# Design review: a minibinder against signal peptidase I

The target was signal peptidase I from Eubacteriales, an enzyme that removes signal peptides from exported proteins. The sequence used may represent one domain.

Target sequence: MKMKMKRKHAVVINIGLAILAALWLSHYYRLAVVSGKSMEPALSQGDLVVVRMGVLPQRGDIAVIDSEVLHKRIIKRVVAVGGDMVIVSDGELRINGEILEEEYIKEPYEHICDFFLVPPQCVYVLGDNRNFSRDSRMIGFIPIEEVTGVLIYP

The site consisted of strands and adjoining loops, with hydrophobic side chains bordered by charged ones. A 75-residue minibinder lay against it, mainly through helices 1 and 3.

Starting binder: DEKEEKIKKLEKLLEEVKKLVEKFYKSTDPEEKKEIFKKLEKFEKEFDDDQKKAYRRFLRYLKRYDRKNDKKKRN

Predicted complex (target, then binder):
């Protein structure tokens, strides 16, 4: 039947267009699987996440980082960005004079009295699982060029 | 209270430090950078003893960050 043959060609064309659209979207978004426990409870080992590529990280974002210092890919929360004044005292983080509300932390952790100014084009990152995370407390500020993307899902 | 006053004092000092740090990052003249860093080192006197350790750690990182950026410019 001529209608069934034309429908077969339309199905093939639509599959081809879907593939081209998926390839185009892959420049902006990637799927990833969480490895490790440092972002608990927000993220667990094996969680599927959607990463938006090539955007500037903002305070509160969960960033994917290709760490030069650690020689591996890590996932951490951006708590401060370039130009921020950070003061750590008595269980509180203050960003530019305002107490940062940290609802995402898995459990209480020991705060070291510290203060610093985040350099331009850098971020300061912490794992939500503060007691089981190698983050800026040990490896310092993260250059923005090491941030490959930010989580948009979950 | 005494704790909040201490934090307020620290914030004031860090605002002054921030101005110098911003000039340090913007500068492309090695001699100007050296002069700015000397001013930053003099600020250490303004901090109390428990804060001086944190300030020295910050200054070491600032110097390390500057060296890393110089290497990138050469490439």
């Amino acid at each position: 039947m001529k209608m069934k043959m034309k429908r077969k060609h339309a199905v093939v064309i639509n599959i081809g267009l879907a593939i081209l659209a998926a390839l185009w979207l892959s420049h902006y978004y990637r799927l990833a699987v969480v490895s490790g426990k440092s972002m608990e409870p927000a993220l667990s080992q094996g969680d599927l996440v959607v990463v938006r590529m090539g955007v500037l990280p903002q305070r509160g974002d969960i960033a994917v980082i290709d760490s030069e210092v650690l020689h591996k890919r890590i996932i951490k929360r951006v708590v401060a960005v370039g130009g921020d004044m950070v003061i750590v005292s008595d269980g509180e983080l203050r960003i530019n004079g305002e107490i940062l509300e940290e609802e995402y932390i898995k459990e209480p952790y020991e705060h070291i009295c510290d203060f610093f100014l985040v350099p331009p084009q850098c971020v300061y990152v912490l794992g939500d699982n503060r007691n089981f995370s190698r983050d800026s407390r040990m490896i310092g500020f993260i250059p923005i060029e090491e941030v490959t993307g930010v989580l948009i899902y979950p | 209270d005494e704790k909040e006053e201490k934090i307020k004092k620290l914030e004031k000092l860090l605002e002054e430090v921030k101005k110098l740090v911003e000039k340090f990052y913007k500068s492309t003249d090695p001699e100007e950078k050296k002069e700015i860093f000397k001013k930053l080192e003099k600020f250490e006197k303004e901090f109390d003893d428990d804060q001086k350790k944190a300030y020295r750690r910050f200054l070491r990182y600032l110097k390390r960050y500057d060296r890393k950026n110089d290497k990138k410019k050469r490439n």

All structures and binding effects described here were computed by a prediction model, and none was measured in a laboratory. Each variant was made from the running best, initially the starting binder.

## The proline loop and the outer contacts

Judged against the running best, Tyr25 to Met in helix 1 was predicted to weaken binding. Tyrosine had rested against target Pro119 and Pro120, whereas methionine reached only Pro120. Binder Val17 also replaced Val21 against target Leu117. Tyrosine was kept.

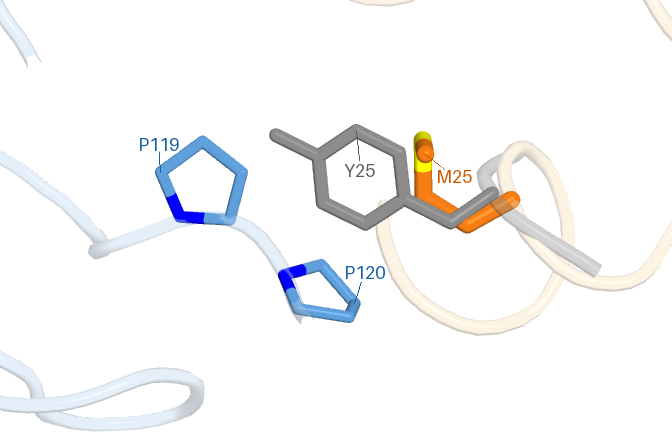
Tyr25 to Met beside target Pro119 and Pro120, with the old side chain gray, the new one orange and target residues blue. Here and below, any dashes link polar atoms that lie close in one sampled model; the text follows the consensus of the predictions, so the two can differ.

The variant combining Ile7 to Met with Tyr25 to Asn bound worse in the model. In helix 1, Met7 kept its contact with target Arg94 and added Ile87, while Asn25 lost target Pro119. A small polar side chain may have suited the proline rings poorly, but neither mutation was tested alone.

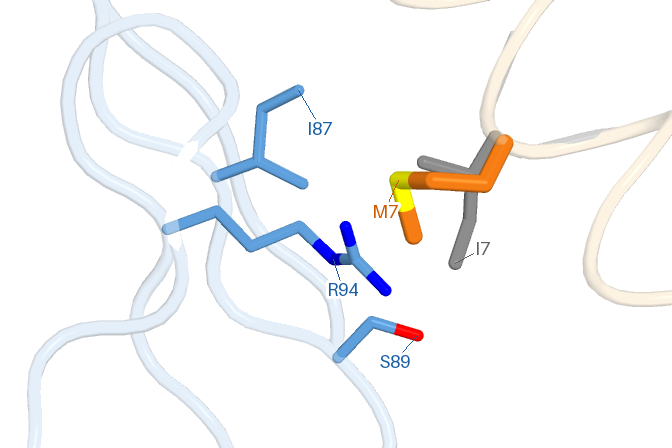
Ile7 to Met near target Ile87, Ser89 and Arg94.

Against the running best, Lys72 to Arg was predicted to leave binding about the same. Near the end of helix 3, arginine preserved the salt bridge to target Glu145 and added packing against it. Either positive side chain appeared adequate, and lysine stayed.

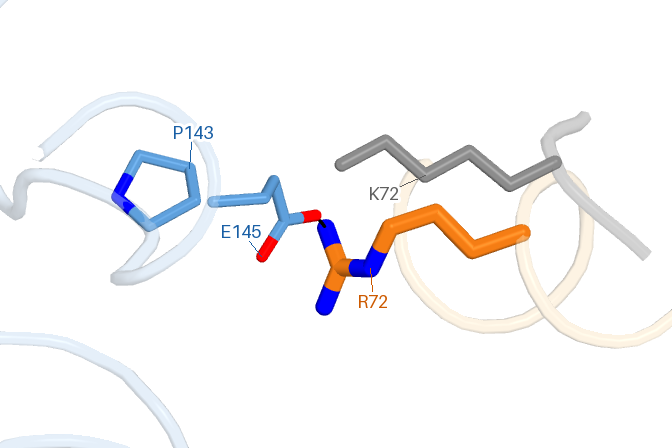
Lys72 to Arg near target Pro143 and Glu145.

## The strand face and its neighbouring prolines

Given Leu14 to Phe and Glu15 to Asp in helix 1, the model expected diminished binding. Phe14 retained leucine's contacts with target Met85, Ile87 and Phe115 and added Phe116, while position 15 still only grazed target Met85. Binder Tyr25 gained a hydrogen bond to the target backbone, but binder Lys18 and Tyr65 lost theirs. The larger ring may have shifted how the helices sat, although its effect was not isolated.

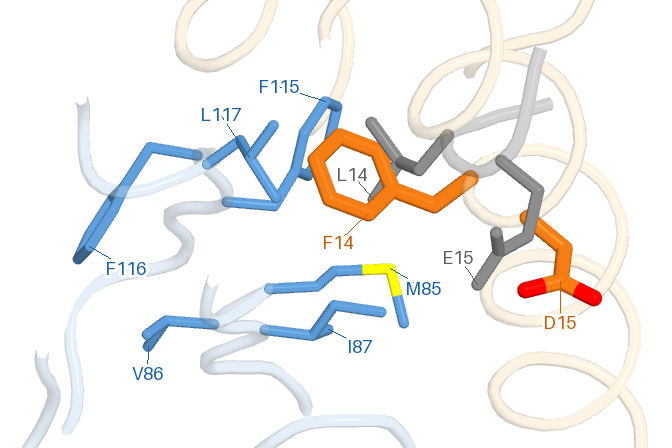
Leu14 to Phe and Glu15 to Asp near target Met85, Ile87, Phe115 and Phe116.

Tyr25 to Leu conferred no clear change in predicted binding and was not adopted. Like methionine, leucine touched target Pro120 and gave up Pro119. Losing that contact therefore could not by itself explain the methionine result; leucine's branched shape may have fitted better.

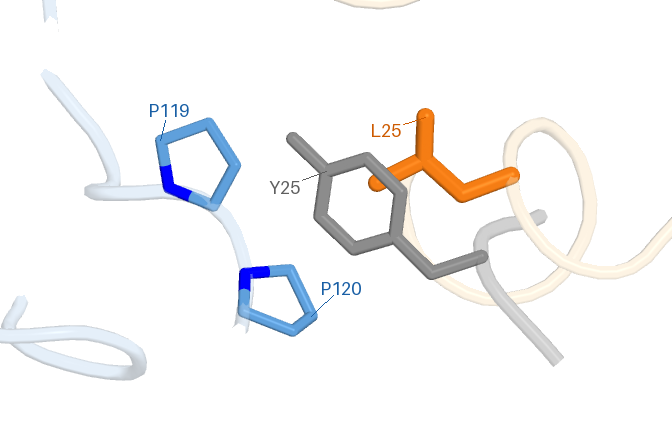
Tyr25 to Leu beside target Pro119 and Pro120.

The Tyr65 to Leu variant bound less well in the prediction. From helix 3, leucine still met target Pro119 and Cys122, but it could not make tyrosine's hydrogen bond to the backbone of target Pro120. Either the missing hydroxyl or the missing ring could have been responsible.

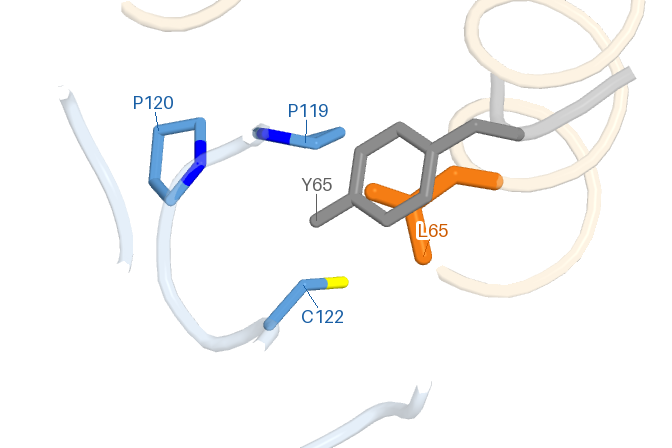
Tyr65 to Leu near target Pro119, Pro120 and Cys122.

## Charges beside the strands

Arg57 to Lys in helix 3 was predicted to leave the binder about as good as the running best. Both side chains formed a salt bridge with target Asp114, suggesting that the charge mattered more than the group carrying it. Arginine remained.

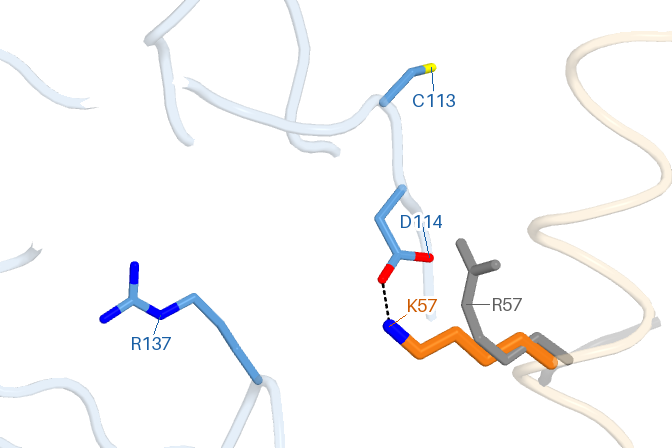
Arg57 to Lys near target Cys113, Asp114 and Arg137.

With Glu15 to Lys, the expected binding was essentially unaltered. Both residues merely brushed target Met85, which probably explained why reversing the charge mattered so little. The mutation was not retained.

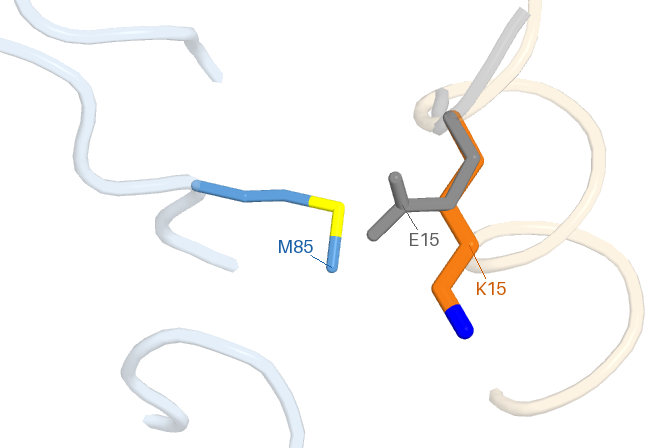
Glu15 to Lys beside target Met85.

## Packing along both helices

Compared with the running best, Tyr25 to Asn with Tyr61 to Ser greatly diminished predicted binding. Tyr25 had covered the target prolines, and Tyr61 in helix 3 had lain against target Gly140 and Phe141. The model could not place this variant reliably, so its contacts were unknown. Replacing two rings with small polar groups plausibly removed too much packing surface.

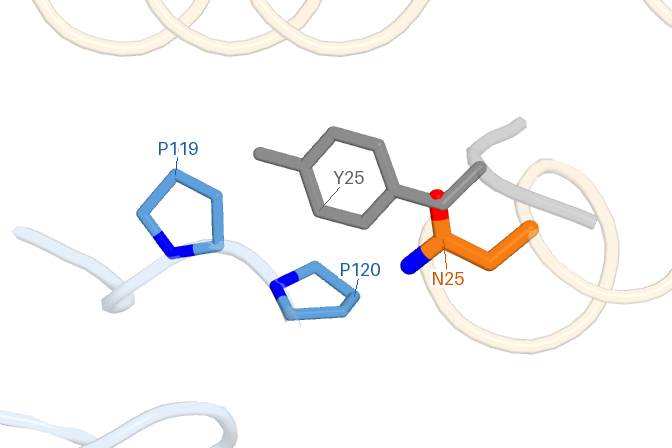
Tyr25 to Asn with target Pro119 and Pro120.

The variant carrying Lys3 to Arg and Leu14 to Ile was modelled as binding far worse, with no dependable placement on the target. Lys3, early in helix 1, had paired with target Asp90, and Leu14 had nestled among target Met85, Ile87 and Phe115. Isoleucine branches closer to the backbone and may have fitted badly there, but a contribution from Arg3 could not be excluded.

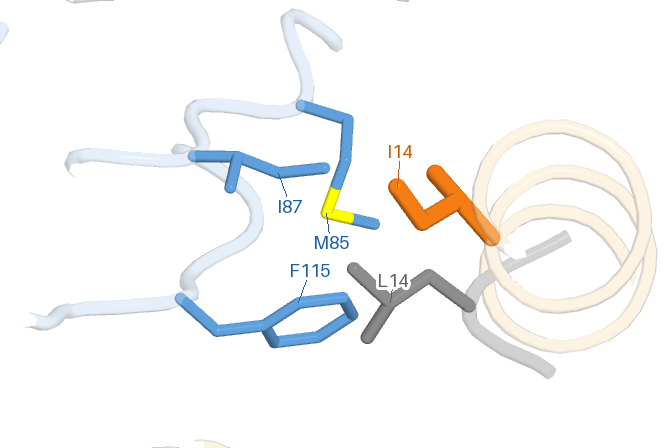
Leu14 to Ile with target Met85, Ile87 and Phe115.

Phe58 to Leu with Tyr65 to Phe, both in helix 3, was predicted to leave binding roughly unchanged. Position 58 moved from target Phe116 and Leu117 to Phe115. Phe65 lay against target Pro119 and Pro120 without the former hydrogen bond. Beside the Leu65 result, this hinted that the ring mattered more than the hydroxyl, though new polar contacts from binder Glu11 and Lys18 to target Arg94 and Asn96 may have compensated. The starting binder remained the running best.

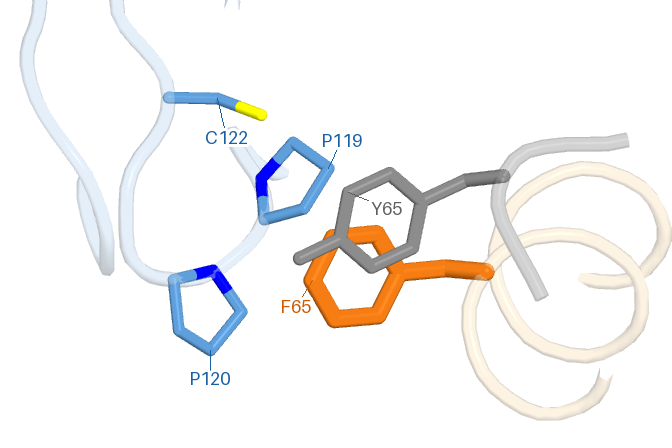
Tyr65 to Phe near target Pro119, Pro120 and Cys122.

## The target segment from Cys113 to Pro120

Given Gln51 to Glu and Tyr55 to Phe in helix 3, the model expected improved binding. Both positions contacted target Phe115 before and after. Elsewhere, binder Tyr25 gained packing and a backbone hydrogen bond at target Leu117, and binder Lys18 reached target Met85, while the early part of helix 1 lost contacts with target Ile87 and Arg94. The binder may have settled more favorably, but neither mutation could be credited alone. Both were carried forward.

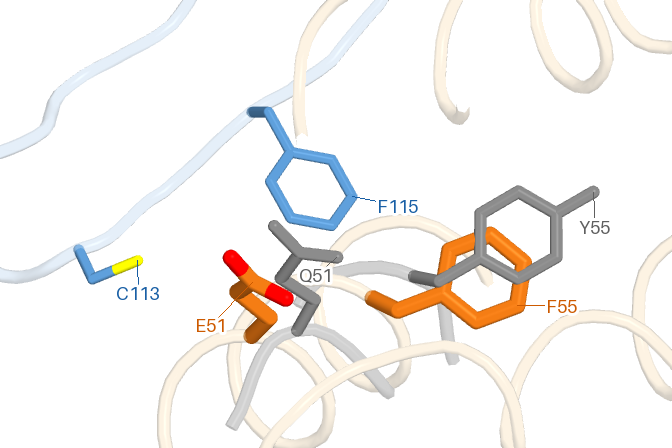
Gln51 to Glu and Tyr55 to Phe near target Cys113 and Phe115.

Judged against this new running best, Tyr25 to Met with Ala54 to Lys sharply reduced predicted binding. No reliable bound arrangement emerged. Tyr25 had spanned target Leu117 to Pro120, and Ala54 in helix 3 had sat against target Cys113, Asp114 and Phe115. A long, charged lysine may have lacked room there, compounding the loss of tyrosine.

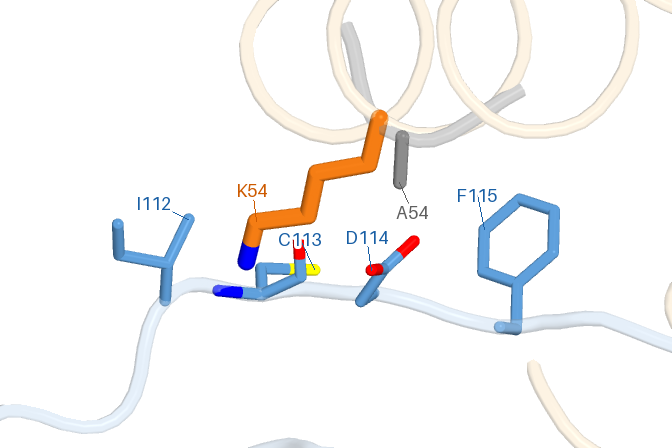
Ala54 to Lys, laid onto the earlier design's pose, near target Ile112, Cys113, Asp114 and Phe115.

The variant with Tyr25 to Met and Lys26 to Gln bound far worse in the model. Met25 only skimmed target Pro120, giving up tyrosine's broad packing and its hydrogen bond to target Leu117. Position 26 had no consistent target contact in either form. The contacts pointed toward position 25, although an indirect effect of Gln26 remained possible.

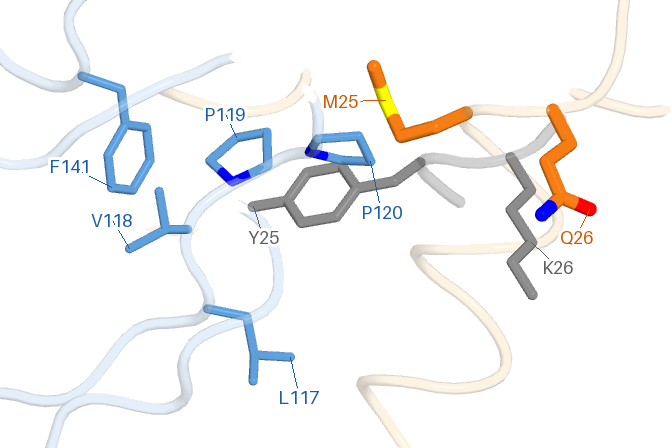
Tyr25 to Met and Lys26 to Gln near target Leu117, Val118, Pro119 and Pro120.

Against the running best, Glu51 to Arg was predicted to make a poorer binder. Arginine left target Phe115 to form a hydrogen bond with target Ser89 and a salt bridge with Asp90. Binder Ala54 also lost target Phe115, and binder Ile7 lost target Arg94. The new polar contacts apparently did not repay the lost packing, and glutamate stayed.

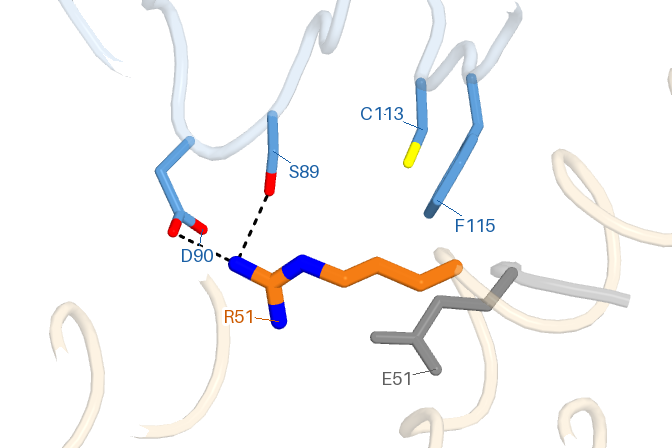
Glu51 to Arg among target Ser89, Asp90, Cys113 and Phe115.

Given Phe55 to Met, the model expected stronger binding. Methionine lay against target Phe115 as phenylalanine had, and binder Ala54 lost its contact with target Cys113, so the contacts did not explain the gain. A flexible hydrophobic chain may have conformed better to the target ring. This variant became the running best.

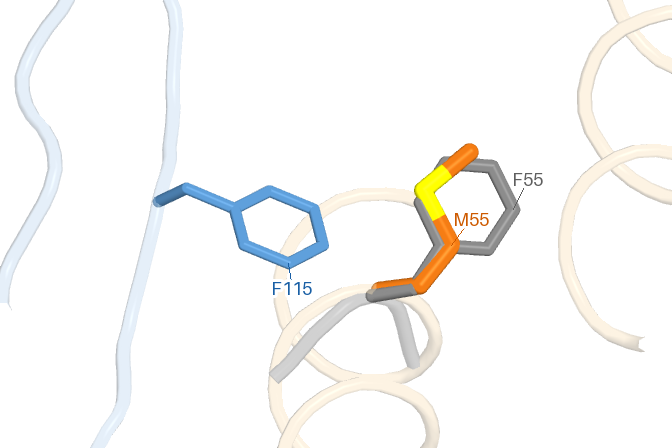
Phe55 to Met beside target Phe115.

Tyr25 to Trp with Ala54 to Ile conferred much weaker predicted binding than the running best. Tryptophan kept the target prolines but lost target Leu117 and Val118, including the backbone hydrogen bond. Ile54 added target Cys113 to alanine's contacts, while binder Asp50 lost its own contact with that cysteine. Extra bulk at either position may have disturbed the fit.

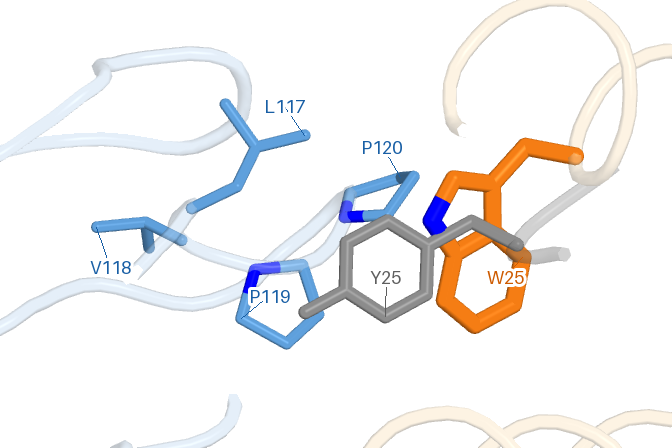
Tyr25 to Trp near target Leu117, Val118, Pro119 and Pro120.

## The interface as a whole

The best design differed from the start by Gln51 to Glu and Tyr55 to Met. Its predicted binding was far better than the starting binder's, and its interface was modelled with confidence.

Final binder: DEKEEKIKKLEKLLEEVKKLVEKFYKSTDPEEKKEIFKKLEKFEKEFDDDEKKAMRRFLRYLKRYDRKNDKKKRN

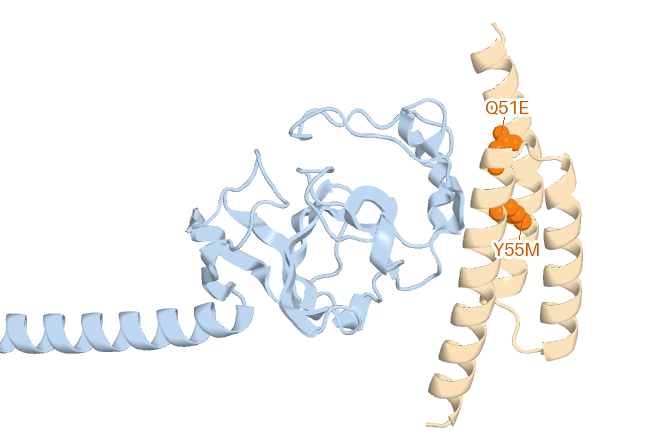
The final complex, with the target pale blue, the binder pale orange and the side chains of binder Glu51 and Met55 as orange spheres.

The predictions favored hydrophobic cover over target Phe115 and Leu117. Binder Leu10, Leu14, Phe47, Ala54 and Met55 surrounded the former along with Glu51, while Lys18, Val21, Tyr25 and Phe58 met the latter. Single mutations supported methionine over phenylalanine at position 55 and glutamate over arginine at 51.

At the target prolines, the model favored keeping binder Tyr25, which also bonded to the backbone of target Leu117, and probably aromatic rings at positions 61 and 65. Either lysine or arginine served at binder positions 57 and 72, opposite target Asp114 and Glu145, and position 15 tolerated either charge.

The predictions argued against methionine at binder position 25 and leucine at 65. Less certainly, because the mutations came in pairs, they also argued against asparagine or tryptophan at 25, enlarging Ala54 and reshaping Leu14.